The target is ribonuclease VapC from Actinomycetota, possibly just one domain of the protein. Its site combines helical surfaces with neighbouring loops.

Target sequence: MAVTNWLIDKSAYTRLVASPDAQAWVERIERGLVRMSTVTRLQIGYSFRNGPQARSESGAPPLALMPLEYLTPAAEDRAVDVQLQLADRGLHRAPAIPDLLVAAVAEMAGLTVLALDTDFDLIAQVTGQAVERLRR

Starting antibody Fv: VH: EVKLQESGGGLVQPGGSLKLSCATSGFSISDYLMYWVRQTPEKRLEWVAYIYASIGFIYYPDTVKGRFTISRDNAKNTLYLQMSRLKSEDTAMYYCARMEYGGGLDYWGQGTTVTVSS VL: DIVLTQSPSSLSASLGDTITITCHASQNVRDFFSWYQQKPGNIPKLLIYKASSLQTGVPSRFSGSGSGTGFTLTISSLQPEDIATYYCQQFGITSLTFGGGTKLEIK

Co-folded model of the target and the binder:
């Protein structure tokens, strides 16, 4: 049986420590089972307060322990296709554009999305991909 | 200029308590992982606590968990280590240190000595 | 807890020699690994971070290599000022551990 690997979304990253499951996620991150897309990494970077904090967080756990998953042409094409399928339901404006990309990266890489954001549940109705909700 | 200076060490009897301080300047302690690391008389280096206020991590090794408490005062830019139920094996030079990119402790204080002896 | 087994515990070498110090981690620590120098009477000084990156101001005769569980510090062209104890160190979310140290003496 393959070991589950996750792709963490910004919504889960920012609330990780507050989760009642935080210790289990810390252990999974230490094992390298939680990955992050470049899209999410940039979203986290947008929120840094200053250069020193940005460099400190970038080189420190938990962020430094999350391997990056890069955007590929296949993932970009899939994100567009999913958006078209959502448009067939009148829902193409519901998910944020970063969420379409994160979901596509996870689907192409066989990773479970770890998120709080309900956009991923909507996307999964189209793709059937695995989504795990971070408990609050 | 980054600067760290420990204080509050001394001689204490077994079972006693002591609070160490680490005054810092040149950076905000809330932006970095901050560590207490001790060096035993046998020259072993051991971490005893860390705090990463930005993320909310606070961790201790099992050897001191429940006896030591790391804390900070952001207004004073000062890190603390409250030590309770001290044992002879806690005798060491205590350093505070900052971790930066790549996981290296790039700035250390000069240390404060704690001696636990009858 | 992750255990670092550092070897040798002591080493005697001649000026100009190249020496290696090894450190084995009980679990995969990727490249979250550092090396320190502590000269007699001084505080520890960071030499190498991220397994192989040289800290600013450290001579290029120091180098680090390895990833995962096996790490090596190499000092080439030994100088008199290299008399020190050297420590390896790993870090993660729940721990930061040091090796037992290697005391280097120069004949």
């Amino acid at each position: 049986m393959a070991v589950t690997n996750w792709l963490i979304d910004k919504s889960a990253y920012t609330r990780l420590v507050a989760s009642p499951d935080a210790q289990a996620w810390v252990e999974r991150i230490e094992r390298g089972l939680v990955r992050m897309s470049t899209v999410t990494r940039l979203q986290i970077g947008y929120s840094f307060r200053n250069g020193p904090q940005a460099r400190s967080e970038s080189g420190a756990p938990p962020l430094a322990l999350m391997p990056l998953e890069y955007l590929t042409p296949a993932a970009e094409d899939r994100a567009v296709d999913v958006q078209l399928q959502l448009a067939d339901r009148g829902l193409h404006r519901a998910p944020a554009i970063p969420d379409l990309l994160v979901a596509a990266v996870a689907e192409m890489a066989g990773l479970t999305v770890l998120a709080l954001d309900t956009d991923f549940d909507l996307i999964a109705q189209v793709t059937g991909q695995a989504v795990e909700r971070l408990r609050r | 200029e980054v600067k760290l200076q420990e204080s509050g060490g001394g001689l204490v009897q077994p079972g006693g308590s002591l609070k160490l301080s680490c005054a810092t300047s040149g950076f905000s302690i809330s932006d970095y992982l901050m560590y207490w690391v001790r060096q035993t008389p046998e020259k072993r280096l051991e971490w005893v606590a860390y705090i990463y206020a930005s993320i909310g991590f606070i961790y201790y090794p099992d050897t001191v968990k429940g006896r030591f408490t790391i804390s900070r005062d952001n207004a004073k830019n000062t890190l603390y280590l409250q030590m309770s139920r001290l044992k002879s094996e806690d005798t060491a030079m205590y350093y505070c240190a900052r971790m930066e990119y790549g996981g290296g402790l790039d700035y250390w204080g000069q240390g404060t000595t704690v001696t636990v002896s009858s | 807890d992750i255990v670092l087994t550092q070897s040798p515990s002591s080493l005697s070498a001649s000026l100009g020699d190249t020496i290696t110090i090894t450190c084995h981690a009980s679990q995969n620590v990727r490249d979250f690994f550092s090396w320190y120098q502590q000269k007699p009477g001084n505080i520890p000084k960071l030499l190498i971070y991220k397994a192989s990156s040289l800290q600013t101001g450290v001579p290029s005769r120091f180098s680090g290599s390895g990833s995962g569980t096996g790490f090596t510090l190499t000092i080439s062209s030994l100088q008199p000022e290299d008399i020190a104890t050297y420590y390896c160190q790993q870090f993660g979310i729940t721990s930061l551990t040091f090796g037992g140290g290697t005391k280097l003496e120069i004949k």

Numbering runs sequentially along each chain. Antibody residues are marked heavy-chain or light-chain, and all others are the target's. Every structure and binding effect here is computed, not measured. Each mutant is compared with the baseline, the best design so far.

Q: What do heavy-chain I55->Y, light-chain G92->A and light-chain T94->V do together?

A: Heavy-chain I55 rests against E57 and P62, light-chain G92 grazes E30 and P61, and light-chain T94 hydrogen-bonds to E30 through side chain and backbone. The mutant is a poorer predicted binder. The tyrosine lies against Y13 and T14 instead, and the alanine brushes L65. Valine keeps only the backbone bond to E30, so the missing hydroxyl may contribute.

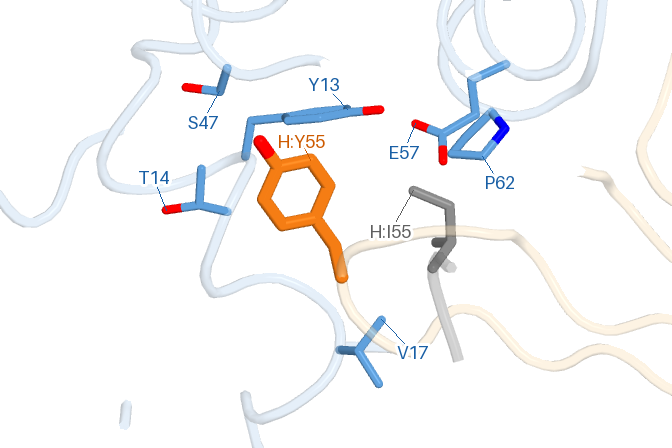
Heavy-chain I55->Y near Y13, T14, E57 and P62, with the old side chain gray, the new one orange and target residues blue. Throughout, dashed lines are the polar contacts of just the one model drawn; the discussion ignores those that don't recur across predictions.

Q: How do heavy-chain I55->G, light-chain R30->F and light-chain G92->R fare?

A: Light-chain R30 hydrogen-bonds to the backbone of I29, E30 and L65, and the other two residues sit as before. Predicted binding is greatly reduced, and no reliable placement emerges. Phenylalanine cannot make arginine's bonds and glycine removes a hydrophobic contact, but neither can be singled out.

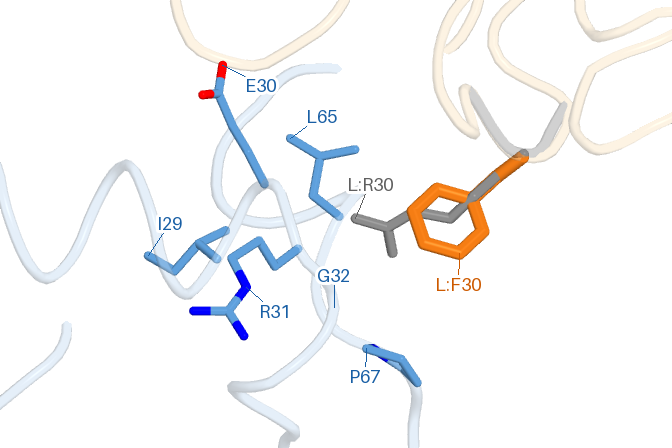
Light-chain R30->F laid onto the baseline pose, near I29, E30 and L65.

Q: What about heavy-chain Y101->L with light-chain R30->I and F91->L?

A: Heavy-chain Y101 covers S58 and G59, light-chain R30 bonds to the target backbone, and light-chain F91 meets P61. This mutant comes out behind in the prediction. The heavy-chain leucine only skims its neighbours, while the light-chain leucine still meets P61. Isoleucine touches L65 but loses arginine's hydrogen bonds, one plausible cost.

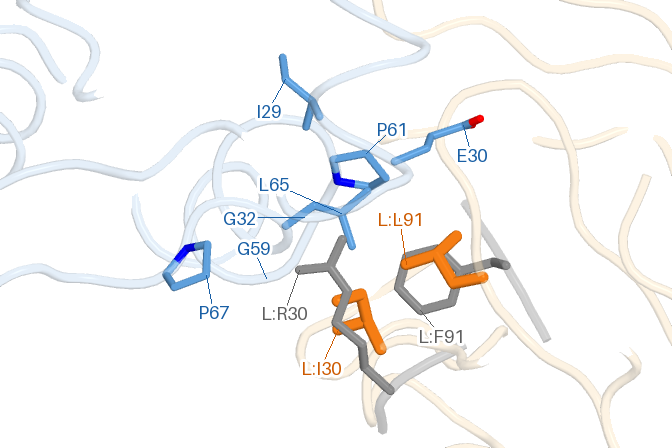
Light-chain R30->I and F91->L near I29, E30, P61 and L65.

Q: What does light-chain F91->V do alone?

A: The phenylalanine, in CDR-L3, leans on P61. Predicted binding is essentially unchanged, so the baseline stays. Valine scarcely reaches P61, and heavy-chain contacts rearrange, suggesting that the ring is dispensable.

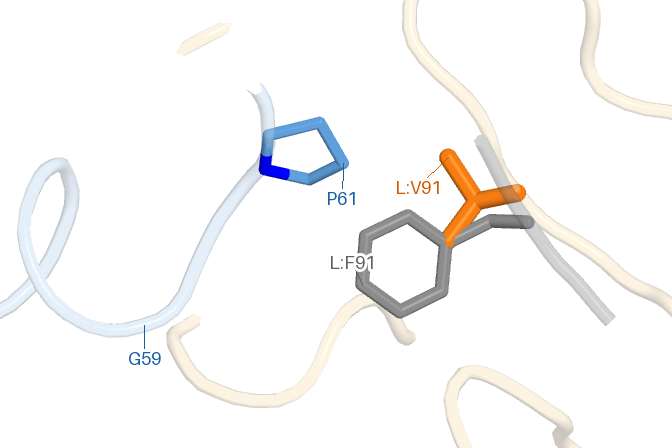
Light-chain F91->V beside G59 and P61.

Q: What follows from heavy-chain I55->E and light-chain R30->K?

A: The isoleucine contacts E57 and P62, and the arginine bonds to the backbone of I29, E30 and L65. The pair is predicted to destabilize the complex severely, leaving the binding geometry uncertain. Glutamate may be repelled by E57, and lysine, though still positive, may not reproduce arginine's spread of hydrogen bonds.

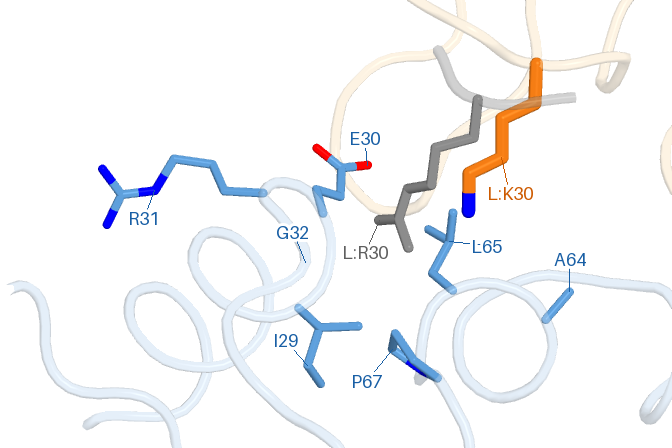
Light-chain R30->K near I29, E30 and L65.

Q: How does the design respond to heavy-chain L33->N with light-chain G92->N and T94->S?

A: Heavy-chain L33 has only glancing contact with S56, A60 and P61. Light-chain G92 grazes E30 and P61, and light-chain T94 bonds to E30. The mutant is a better predicted binder and becomes the baseline. Heavy-chain N33 hydrogen-bonds to the P61 backbone, light-chain N92 rests on E30, and the serine preserves threonine's bonds. Firming up marginal contacts probably helps, though the credit cannot be divided.

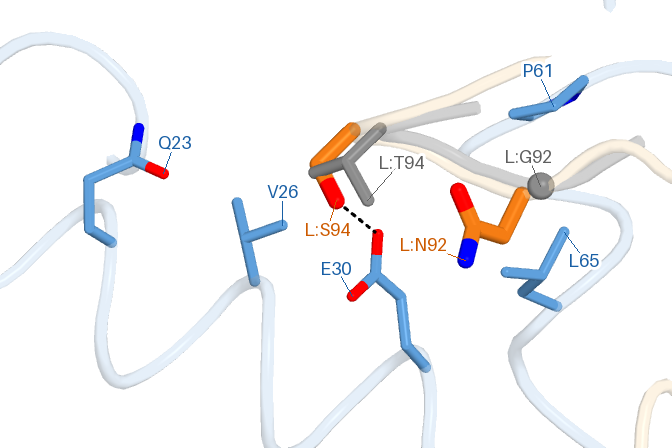
Light-chain T94->S and G92->N near V26, E30 and P61.

Q: What is the effect of heavy-chain Y52->Q and I55->L?

A: In this baseline's CDR-H2, the tyrosine contacts P61 and P62, and the isoleucine Y13 and P62. Predicted binding is improved, and both mutations carry forward. Glutamine hydrogen-bonds to E57 while still meeting P62, and leucine adds T14 to isoleucine's contacts. The gain may come from the polar bond, the broader packing or both.

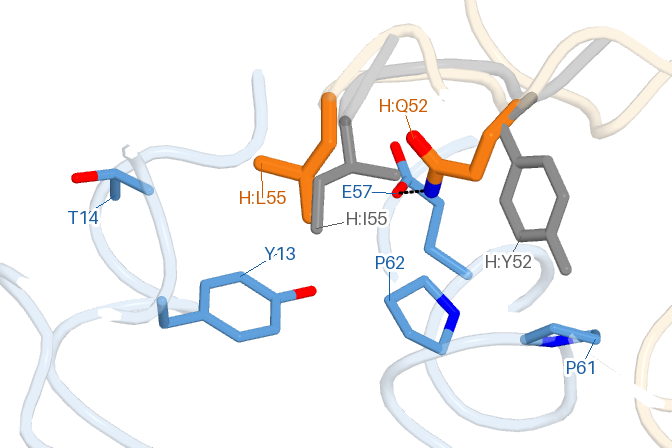
Heavy-chain I55->L and Y52->Q near Y13, T14, E57 and P62.

Q: What happens with light-chain S94->D?

A: The serine bonds to E30 through its hydroxyl and backbone. The mutant comes out behind in the prediction. Aspartate keeps the backbone bond, gains a bond to Q23 and touches V26, but puts a negative charge beside E30. Repulsion and the lost hydroxyl bond probably outweigh the gains.

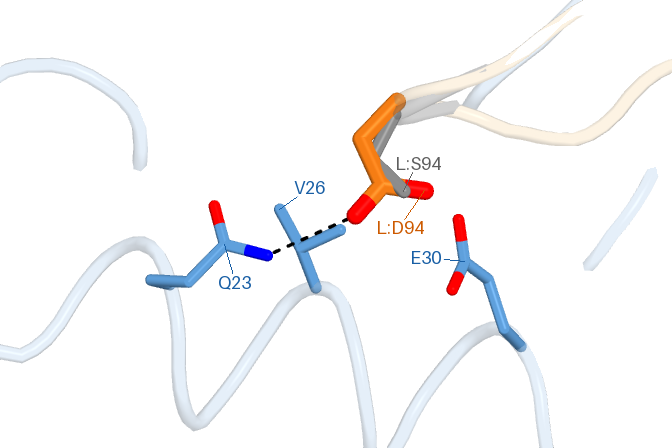
Light-chain S94->D beside Q23, V26 and E30.

Q: How does light-chain F91->V behave on the present baseline?

A: The ring still lies against P61. Here the mutation is predicted to stabilize the complex, and it joins the baseline. Valine now sits properly on P61, while heavy-chain E100 gains contact with S56 and light-chain R30 with L65, although other contacts disappear. Since the same mutation was neutral earlier, its value seems to depend on the surrounding residues.

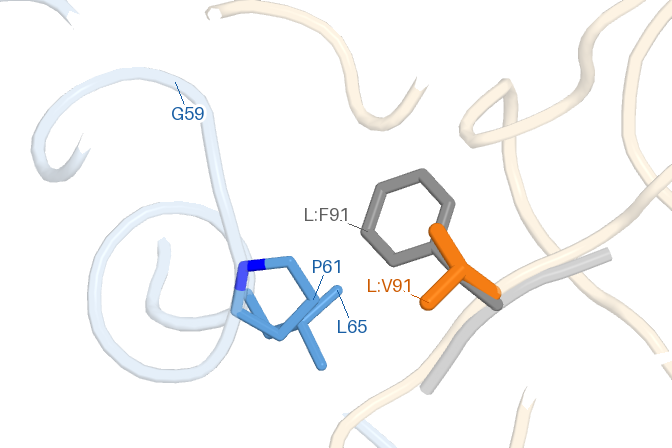
Light-chain F91->V beside G59, P61 and L65.

Q: What comes of heavy-chain S30->Q and D31->W with light-chain N92->L?

A: Heavy-chain S30 hydrogen-bonds to R49. Heavy-chain D31 forms a salt bridge with R49, bonds to N50 and S56, and touches Q53. Light-chain N92 rests on E30. The mutant is a far poorer predicted binder, with no dependable docked structure. Replacing the salt bridge with a bulky ring is a likely cause, though not an isolated one.

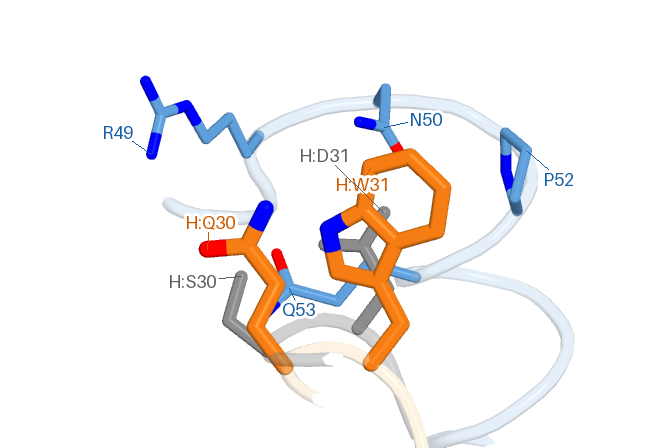
Heavy-chain D31->W and S30->Q near R49, N50 and Q53.

Q: And heavy-chain M99->A with light-chain N92->S?

A: The methionine, in CDR-H3, contacts A60, and the asparagine E30. Predicted binding is sharply reduced. Serine gains a hydrogen bond to E30, but alanine makes no lasting target contact, and heavy-chain N33 loses its bond to P61. Methionine's bulk may help seat this target loop.

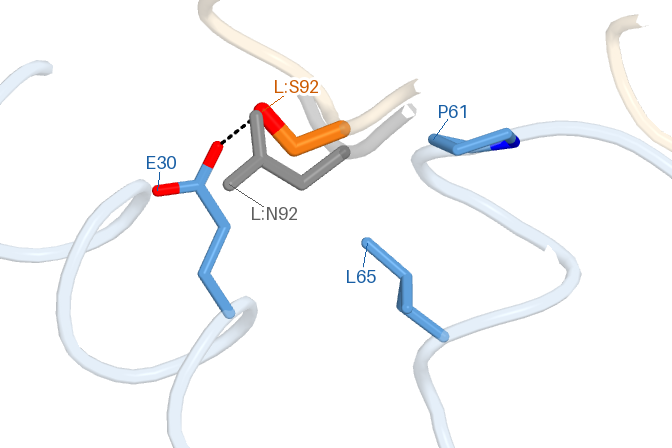
Light-chain N92->S near E30, P61 and L65.

Q: What does light-chain S94->Y do?

A: The serine is hydrogen-bonded to E30. The mutant comes out far behind in the prediction and cannot be placed with any certainty. Tyrosine has a hydroxyl too, but its ring is probably too large for this spot.

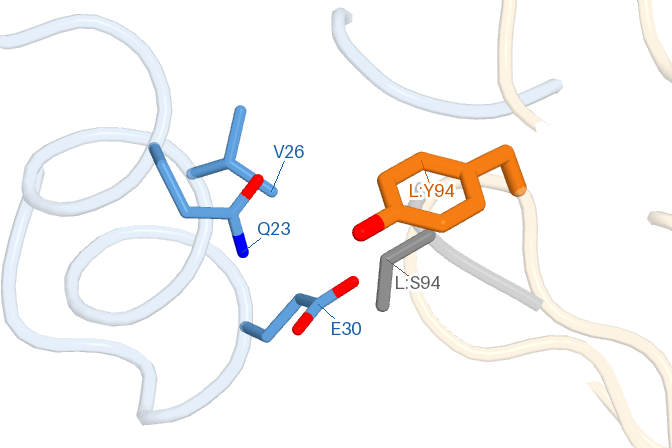
Light-chain S94->Y laid onto the baseline pose, beside Q23, V26 and E30.

Q: How does heavy-chain N33->I compare?

A: The asparagine, in CDR-H1, bonds to the P61 backbone. The mutation is predicted to destabilize the complex. Isoleucine merely brushes A60 and P61, much like the original leucine, and heavy-chain M99 loses A60. This position appears to favor a hydrogen-bond donor.

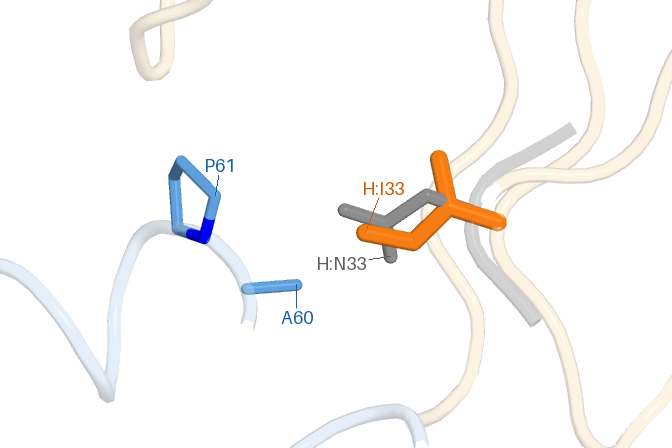
Heavy-chain N33->I beside A60 and P61.

Q: What results from heavy-chain M99->R with light-chain F32->R and V91->T?

A: These residues contact A60, A64 with L65, and P61, respectively. The mutant is a much poorer predicted binder. The antibody shifts on the target, and heavy-chain R99 bonds to S56 and G59 while still touching A60. Light-chain R32 finds no stable partner, and the threonine only grazes G59. Polar side chains probably suit this hydrophobic stretch badly.

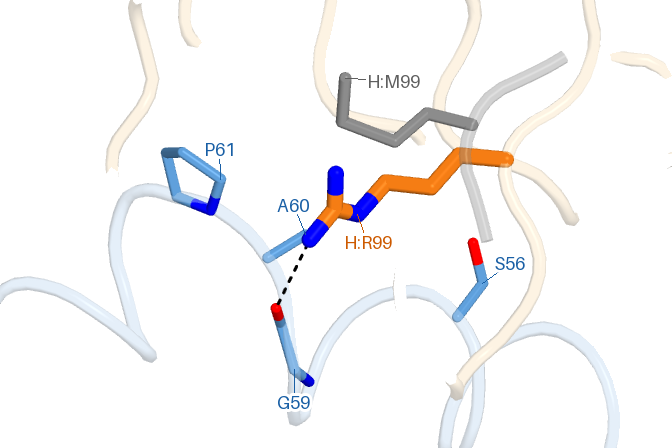
Heavy-chain M99->R near S56, G59, A60 and P61.

Q: What do heavy-chain S30->K and Y32->N do?

A: The serine bonds to R49, and the tyrosine lies against S56. Predicted binding is greatly reduced. Lysine keeps the backbone bond but brings positive charge close to R49, asparagine hardly reaches S56, and heavy-chain N33 loses its bond to P61. Repulsion and lost packing may both contribute.

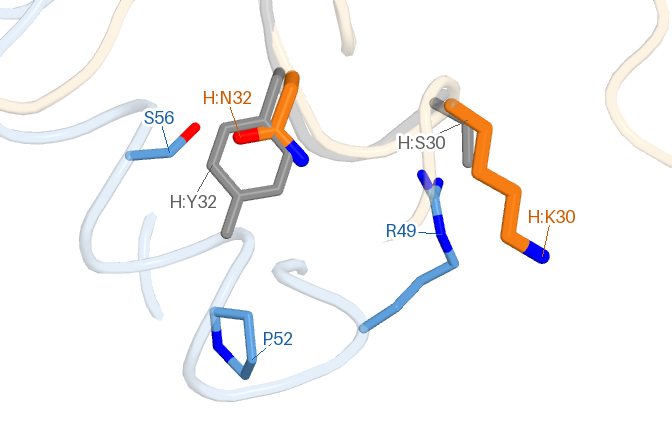
Heavy-chain S30->K and Y32->N near R49, P52 and S56.

The best design overall carries heavy-chain L33->N, Y52->Q and I55->L with light-chain F91->V, G92->N and T94->S. It is a far better predicted binder than the start, with a confidently modelled interface.

Final sequence: VH: EVKLQESGGGLVQPGGSLKLSCATSGFSISDYNMYWVRQTPEKRLEWVAYIQASLGFIYYPDTVKGRFTISRDNAKNTLYLQMSRLKSEDTAMYYCARMEYGGGLDYWGQGTTVTVSS VL: DIVLTQSPSSLSASLGDTITITCHASQNVRDFFSWYQQKPGNIPKLLIYKASSLQTGVPSRFSGSGSGTGFTLTISSLQPEDIATYYCQQVNISSLTFGGGTKLEIK

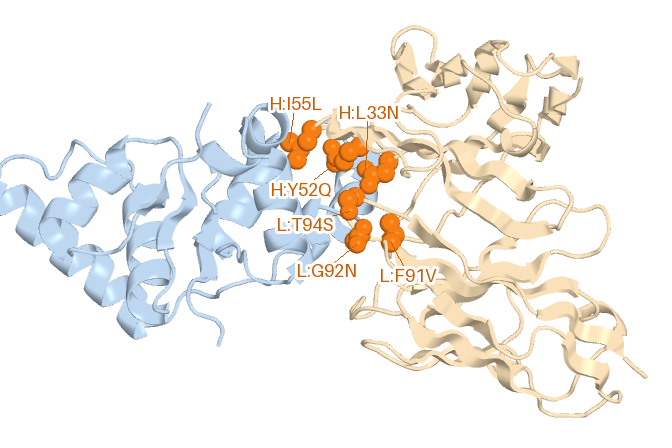
The final complex, with the target pale blue, the antibody pale orange and side chains that differ from the start as orange spheres.

The predictions favor hydrophobic cover from A60 to L65, supplied by heavy-chain M99 and light-chain F32, V91 and I93, with heavy-chain L55 against Y13 and T14. They also favor hydrogen-bond donors facing the target backbone, namely heavy-chain N33 and light-chain R30. R49 appears to suit the small polar heavy-chain S30 and acidic D31, E57 the neutral heavy-chain Q52, and E30 a small hydroxyl side chain at light-chain 94.

The clearest things to avoid are an acid or a large ring at light-chain 94 and a branched hydrophobic residue at heavy-chain 33. Evidence from combined mutations, which is less certain, also argues against positive charge beside R49, replacing light-chain R30, and stripping away the hydrophobic cover.